Editing a nanobody against a DUF6438 domain-containing protein

The starting design is a 115-residue nanobody (VHH) that sits with all three CDR loops against its target, a DUF6438 domain-containing protein from Clostridiaceae. Every structure and every effect on binding described here is computed, not measured.

Target sequence, possibly one domain of the protein: MSGLIEKADIREITLERTMSYGRFPVYKIIFRNDGTAIYEGKDNVEKIGRYIGEIDKNDFNWLVELINKLNFLDLDDNYSLNESESASVITTVEYDGKRKRVANHAEAGPMELWTIEKVIDGIIFDIYWENEDEVGAE

Starting nanobody: QVQLVESGGGLVQAGGSLRLSCAASGFTISFNHMYWYRQAPGKEREWVAAISWYRGRTEYADSVKGRFTISRDNAKNTVYLQMNSLKPEDTAVYYCYVEGYAPYWGQGTQVTVSA

Folding the sequences together gives this model.
């Protein structure tokens, strides 16, 4: 390839782990192309409450590149298995004035979706989070 | 099925060293952050160390910084905790933990540090 990378104009990437029957983590993460990162922890996570940080531009661009290369925008809107105790992971990409939302229930989705989820998980760990609303959270 | 099996605990004199191992099965540690926790008698379980799968970044509780080192060997699917300059207050059951699709804990390994 000539080295020209073509990608959708992705402005925001959101991952949400929603409430399920059991003890799964419940939180929401938002990455924006301006470097803003927002984390909201709700349950079964070490950080409860709202936190703000910065996503490294190279990490954001790498995630965008993976989303494009793995054809996230062409995935189905929903993947599910018939399991009542499993967590849901919802990944949303805002691009070119549009929105693609993919719900992955009980890891029913394809390997491409799992890969994107894991990369987001990896990036979250490397961000320096500051509690936006509280001091000395425990 | 996901399993975490800790080993390497034992009785050691203050100032000594131990190396804990956590063998994982049923999943690969290659794409998972891995953690060590500990629980002393009568105390709540507390976080000790973490290692990122993404860039290998490590984090430590203030009480163990400079003395403990977490590491991973993805080929052996194993996480390690090297504990140096051990103190009696490090006495606890040490647990390996992964927050993959669901939270999974090991059974724990006892570390006892005598004066």

Numbering runs sequentially along each chain, without an antibody scheme. CDR1 and CDR2 cover a helical surface: the binder's His33, Ala50, Ser52, Arg57 and Glu59 surround target Phe125, while its Trp53 and Tyr54 lie over target Gly122. CDR3 meets target loops around Arg23 to Pro25, Ala87, Ala106 and Glu107. From the framework, Tyr37 hydrogen-bonds to target Glu46. Each round edits the running best, which at first is this nanobody.

Round 1. What comes of changing serine 52 to asparagine and tyrosine 101 to arginine? Ser52 in CDR2 rests on target Phe125; Tyr101 in CDR3 touches target Ala87, Ala106 and Glu107, hydrogen-bonding to the Glu107 backbone. Result: Predicted affinity falls. The variant has no reliable pose, and the effects of the two edits cannot be separated.

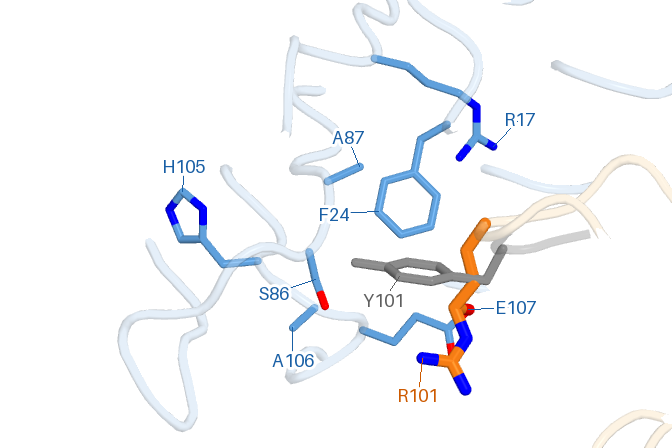
Tyrosine 101 to arginine, with the old side chain in gray, the new in orange, and target residues including Ala87, Ala106 and Glu107 in blue. The close-ups each come from a single predicted structure, whose polar contacts are dashed; only those that persist from model to model count as bonds in the text.

Round 2. How does tryptophan 53 to tyrosine fare? This CDR2 tryptophan lies along the target helix at Lys118, Val119 and Gly122. Result: The variant is a poorer predicted binder. Its placement is uncertain, but the smaller ring may cover the helix less well than the broad indole does.

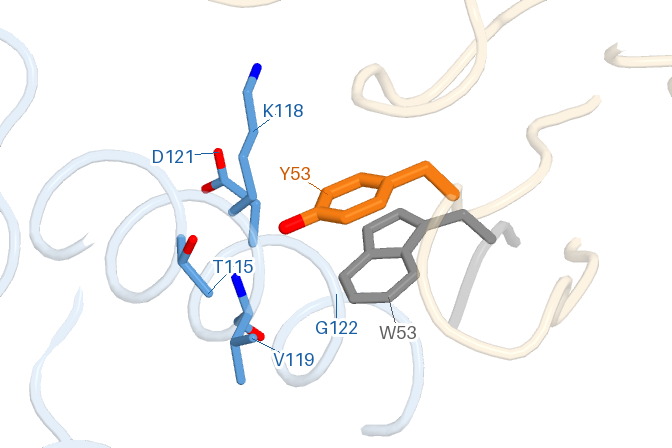
Tryptophan 53 to tyrosine, beside target Lys118, Val119 and Gly122.

Round 3. What happens in CDR3 with alanine 102 to leucine and proline 103 to serine? Ala102 touches target Phe24, and Pro103 touches target Arg23. Result: The pair is disfavored by the calculation. No dependable contacts are available, so crowding by leucine and a looser loop without proline are only possibilities.

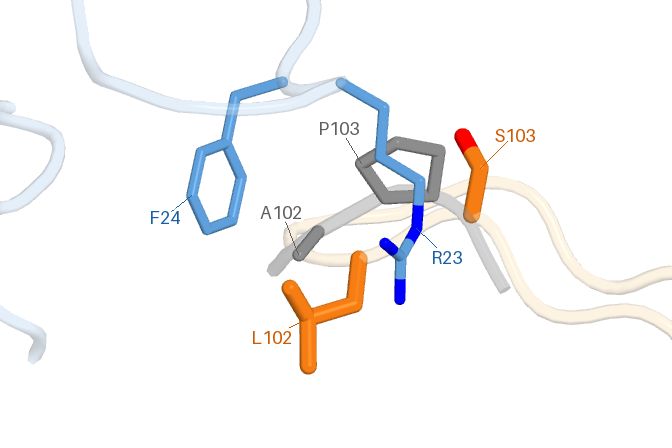
Alanine 102 to leucine and proline 103 to serine, near target Arg23 and Phe24.

Round 4. What does serine 52 to valine do, where the serine sits against target Phe125? Result: It underperforms in silico. The complex is not predicted with confidence. Although a nonpolar group generally suits an aromatic neighbor, branched valine may need more room than this spot offers.

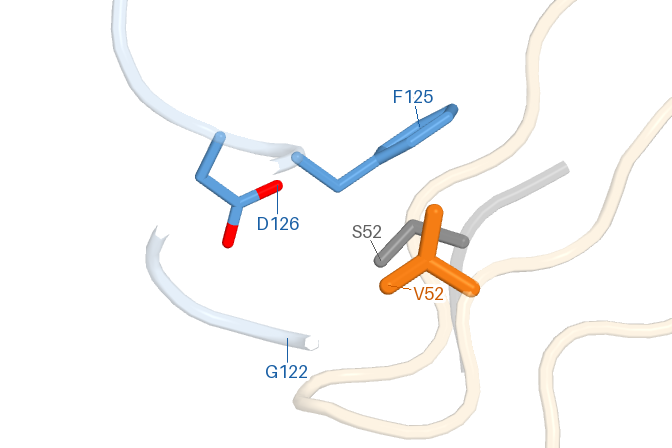
Serine 52 to valine, with target Gly122, Phe125 and Asp126.

Round 5. How does the design respond to tyrosine 35 to asparagine with arginine 55 to asparagine? Tyr35 in CDR1 grazes target Phe125, and Arg55 in CDR2 forms a salt bridge with target Asp59. Result: The edits are predicted to diminish binding. No trustworthy pose emerges. Neutral asparagine cannot keep the salt bridge, though losing the aromatic ring may matter too.

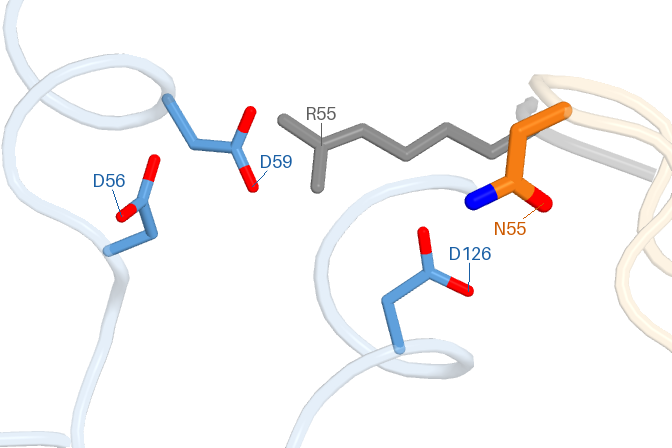
Arginine 55 to asparagine, overlaid on the earlier pose near target Asp56, Asp59 and Asp126.

Round 6. What about tyrosine 101 to arginine alone, replacing the ring that lies on target Ala87, Ala106 and Glu107? Result: Predicted affinity falls, so this edit is unfavorable even without its round 1 partner. The pose is unresolved, but a flexible, charged chain plausibly covers the target's alanines less well than a flat ring.

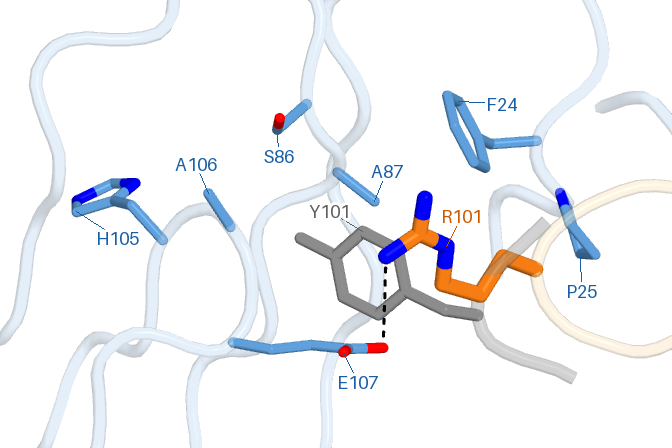
Tyrosine 101 to arginine, among target Phe24, Ala87, Ala106 and Glu107.

Round 7. What follows from serine 52 to leucine, which puts a longer nonpolar chain at the contact with target Phe125? Result: The calculation disfavors it, and the starting design remains the running best. The variant cannot be placed reliably. Asparagine, valine and leucine are all larger than serine, which suggests a limit on size.

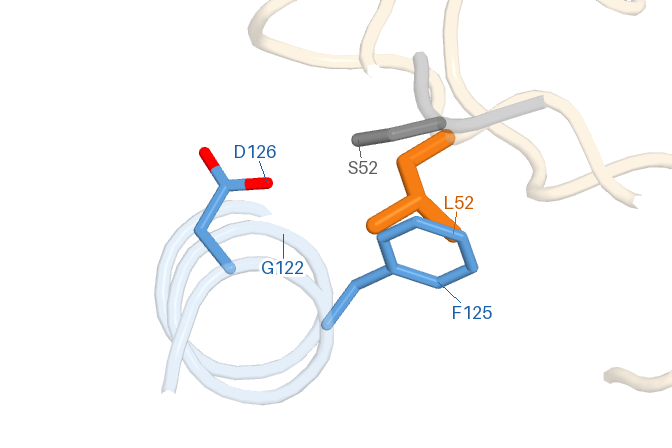
Serine 52 to leucine, superimposed on the earlier pose by target Gly122, Phe125 and Asp126.

Round 8. What is the effect of serine 52 to glycine with arginine 57 to lysine? Both old CDR2 residues touch target Phe125, and Arg57 also contacts target Asp126 and hydrogen-bonds to its backbone. Result: Predicted affinity rises, and both edits enter the running best. Gly52 only brushes Phe125, while Lys57 lies against Phe125 and Asp126 and bonds to the Phe125 backbone. Removing a side chain may let the loop settle against the helix, but neither edit can be credited alone.

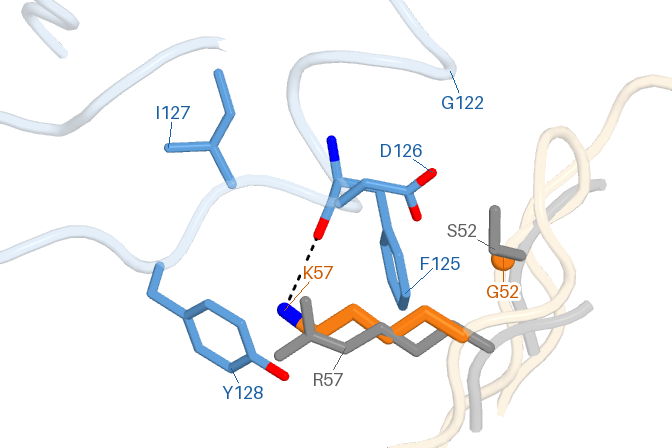
Serine 52 to glycine and arginine 57 to lysine, facing target Gly122, Phe125 and Asp126.

Round 9. How do asparagine 32 to tryptophan and glycine 52 to aspartate fare together? In the running best, Asn32 of CDR1 makes only glancing contact with target Lys118, as Gly52 does with target Phe125. Result: This is a far poorer predicted binder, with no credible pose. Aspartate may bring unwelcome bulk and negative charge near target Asp126, and the large tryptophan could also interfere.

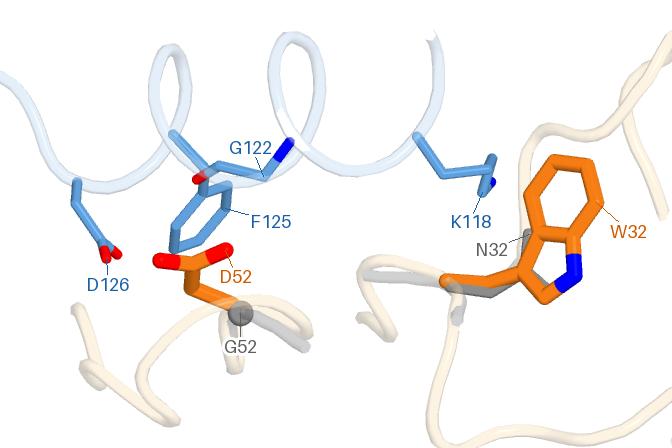
Asparagine 32 to tryptophan and glycine 52 to aspartate, overlaid on the earlier pose with target Lys118, Phe125 and Asp126.

Round 10. What comes of tyrosine 54 to threonine plus tyrosine 101 to arginine? Tyr54 in CDR2 hydrogen-bonds to target Asp59 and touches target Trp62, Gly122 and Ile123; Tyr101 now rests on target Glu107. Result: The combination underperforms in silico. Thr54 keeps the Gly122 contact and bonds to target Asp126, and Arg101 forms a salt bridge with Glu107, while binder His33 loses a hydrogen bond to target Asp121. The new polar contacts apparently do not make up for what is lost.

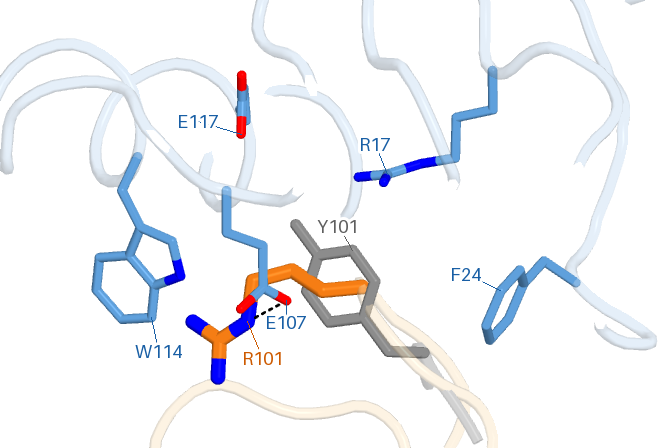
Tyrosine 101 to arginine, near target Arg17, Phe24 and Glu107.

Round 11. What does histidine 33 to asparagine do? This CDR1 histidine touches target Asp121, Gly122 and Phe125, hydrogen-bonding to both the side chain and backbone of Asp121. Result: Predicted affinity is essentially unchanged, and the running best keeps histidine. Asn33 retains the backbone bond and the Phe125 contact, which may be the ones that matter. Elsewhere, binder Pro103 gains contact with target Pro25, and binder Phe31 loses a backbone hydrogen bond to target Lys118.

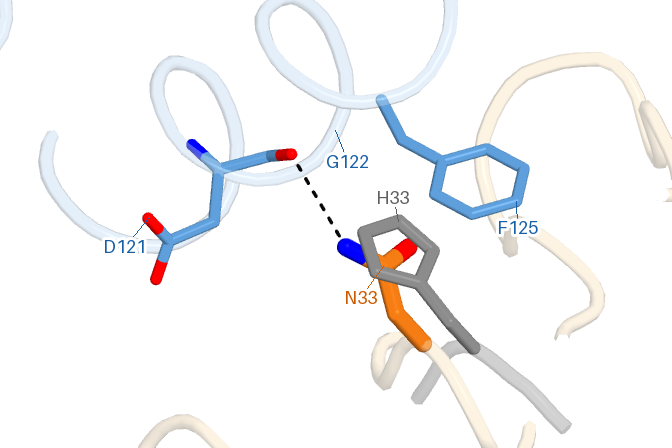
Histidine 33 to asparagine, beside target Asp121, Gly122 and Phe125.

Round 12. What happens with tyrosine 54 to aspartate, replacing the residue that bonds to target Asp59 and leans on target Trp62, Gly122 and Ile123? Result: Predicted affinity falls sharply. The binding mode is uncertain, but a carboxylate probably suits neither this nonpolar patch nor the target's nearby Asp59 and Asp126.

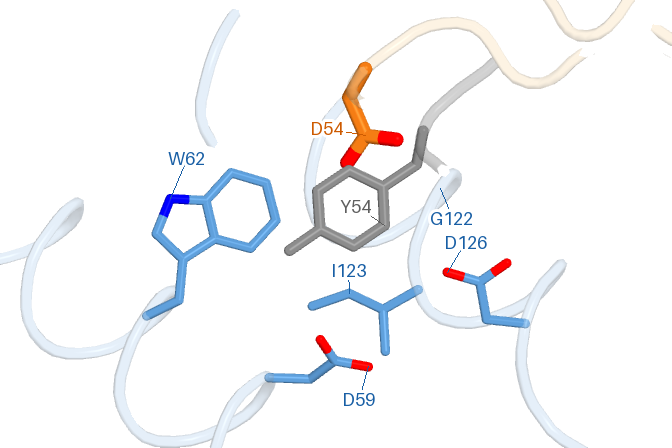
Tyrosine 54 to aspartate, among target Asp59, Trp62, Ile123 and Asp126.

Round 13. How does proline 103 to isoleucine fare? In the running best, the proline scarcely reaches target Arg23. Result: The edit is predicted to boost binding and is carried forward. Ile103 nestles against target Arg23, Pro25 and Asn44 and makes a backbone-to-backbone hydrogen bond with Arg23. Unlike proline, isoleucine has a backbone NH to donate, which may help alongside its added packing. Binder Tyr101 gains bonds to the backbones of target Ala87 and Ala106, and binder Glu99 reaches target Val45, although binder Tyr54 no longer packs against target Asp59.

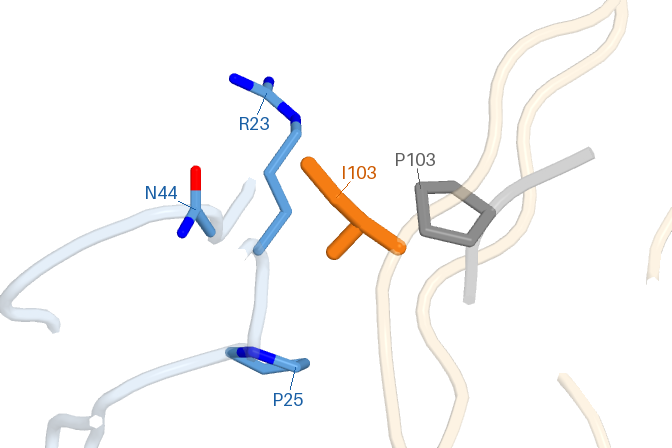
Proline 103 to isoleucine, with target Arg23, Pro25 and Asn44.

Round 14. What follows when histidine 33 to asparagine is paired with tyrosine 54 to valine? His33 still bonds to target Asp121 and touches target Gly122 and Phe125; Tyr54 lies on target Trp62, Gly122 and Ile123. Result: The variant is a better predicted binder and becomes the running best. Asn33 keeps the Asp121 backbone bond and Phe125 contact, Val54 touches Trp62 and Gly122, and binder Phe31 again loses its backbone bond to target Lys118. The neutral outcome of round 11 hints that compact, nonpolar valine supplies the gain, but valine is not tested alone.

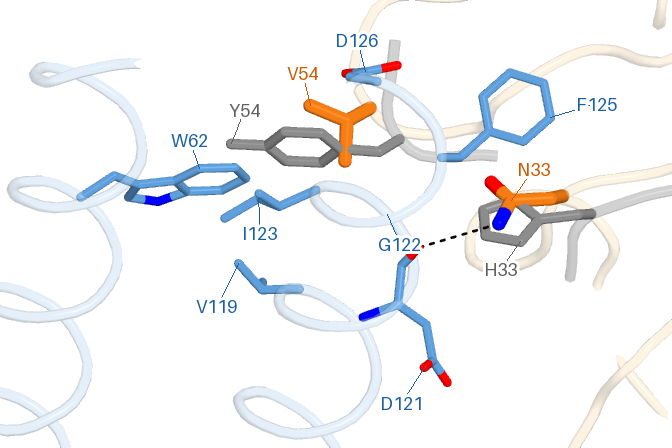
Histidine 33 to asparagine and tyrosine 54 to valine, near target Trp62, Asp121, Gly122 and Phe125.

Round 15. What is the effect of alanine 50 to serine with tyrosine 101 to serine? Ala50 in CDR2 touches target Phe125; Tyr101 spans target Phe24, Ala87, Ala106 and Glu107 and bonds to the Ala87 backbone. Result: The calculation disfavors the pair. Ser50 still meets Phe125, but Ser101 holds only Glu107, to which it hydrogen-bonds. Binder Gly100 gains a backbone bond to target Arg17 and binder Ile103 reaches target Phe24, while binder Phe31 leaves target Lys118. Lost aromatic coverage is a likely cost, though Ser50 may contribute.

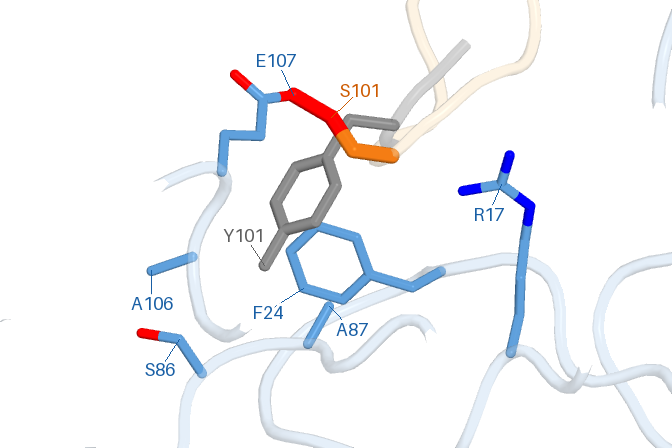
Tyrosine 101 to serine, with target Arg17, Phe24, Ala87, Ala106 and Glu107.

Round 16. What does glycine 52 to valine do, where glycine just skims target Phe125? Result: It is predicted to diminish binding greatly. There is no reliable structure to inspect, but the outcome agrees with round 4 and suggests that the loop needs very little bulk here to approach the helix.

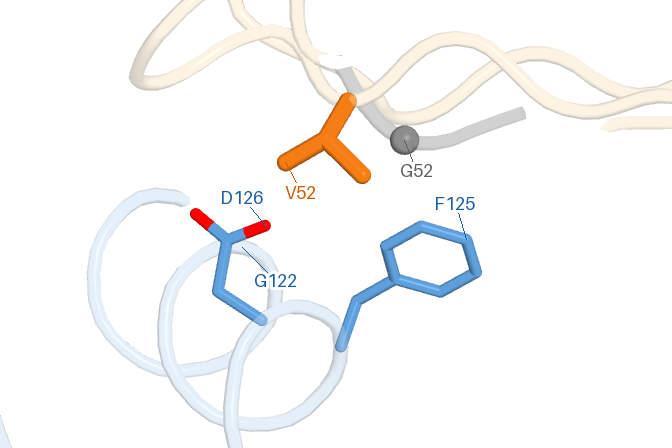
Glycine 52 to valine, beside target Gly122, Phe125 and Asp126.

Round 17. How does the design respond to valine 54 to aspartate, at the contact with target Trp62 and Gly122? Result: It underperforms in silico by a wide margin, and its placement is unclear. Because valine and aspartate are similar in size, charge and polarity are the likelier causes.

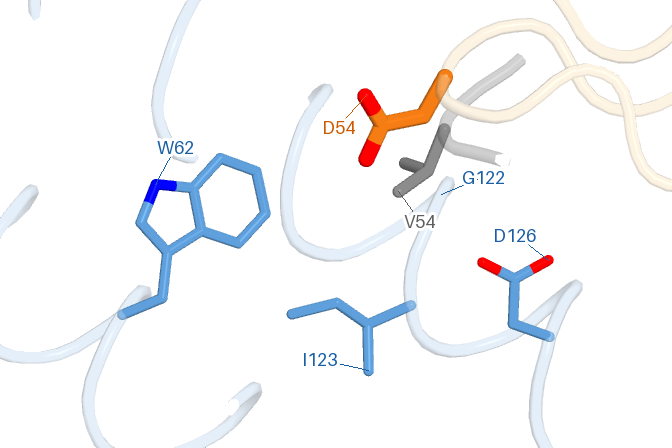
Valine 54 to aspartate, facing target Trp62, Gly122, Ile123 and Asp126.

Round 18. What comes of glutamate 99 to glutamine, at a CDR3 position resting on target Pro25? Result: Predicted affinity rises, and the edit is kept. Gln99 touches the same proline, so the contacts do not explain the gain. Removing a negative charge may ease repulsion from target Glu46 and Asp121.

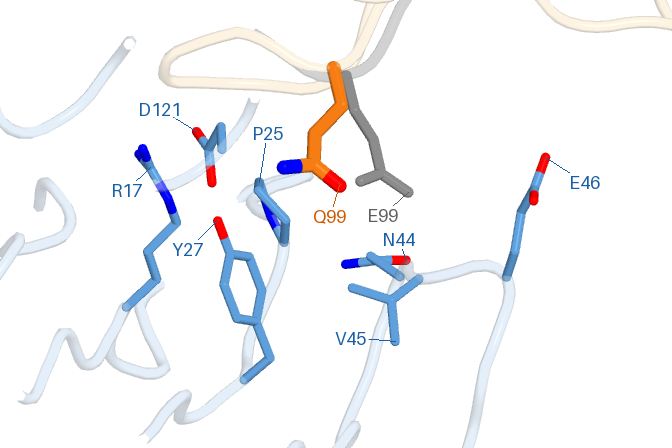
Glutamate 99 to glutamine, near target Arg17, Pro25, Glu46 and Asp121.

The overall best is the round 18 design, a far better predicted binder than the start, with a confidently modelled interface. It carries histidine 33 to asparagine, serine 52 to glycine, tyrosine 54 to valine, arginine 57 to lysine, glutamate 99 to glutamine and proline 103 to isoleucine.

Final nanobody: QVQLVESGGGLVQAGGSLRLSCAASGFTISFNNMYWYRQAPGKEREWVAAIGWVRGKTEYADSVKGRFTISRDNAKNTVYLQMNSLKPEDTAVYYCYVQGYAIYWGQGTQVTVSA

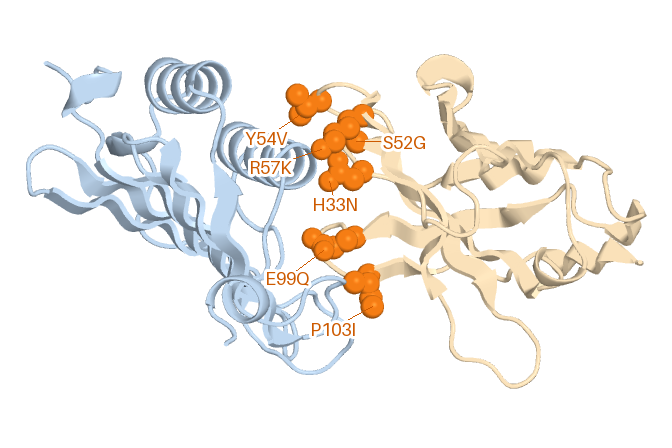
The whole final complex, with the target in pale blue, the binder in pale orange and side chains that differ from the start as orange spheres.

What does this target want from a binder?

On the helical surface, the predictions favor a close, largely nonpolar fit. Binder Trp53 spreads over target Lys118, Val119 and Gly122, and a hydrophobic residue such as valine at 54 meets target Trp62. The binder's Asn33, Tyr35, Ala50 and Lys57 enclose target Phe125, with position 52 best kept tiny. Histidine or asparagine at 33 can bond to the backbone of target Asp121. Binder Arg55 pairs with target Asp59 and Asp126, while binder Phe31 and Tyr37, never edited, meet target Trp114 and Glu46, respectively.

At the target's loops, the predictions favor a CDR3 with tyrosine at 101 for ring packing and bonds to the target backbone, isoleucine over proline at 103, and neutral glutamine over glutamate at 99. They argue against bulk at 52, aspartate at 54, and trading Trp53 for tyrosine or Tyr101 for arginine.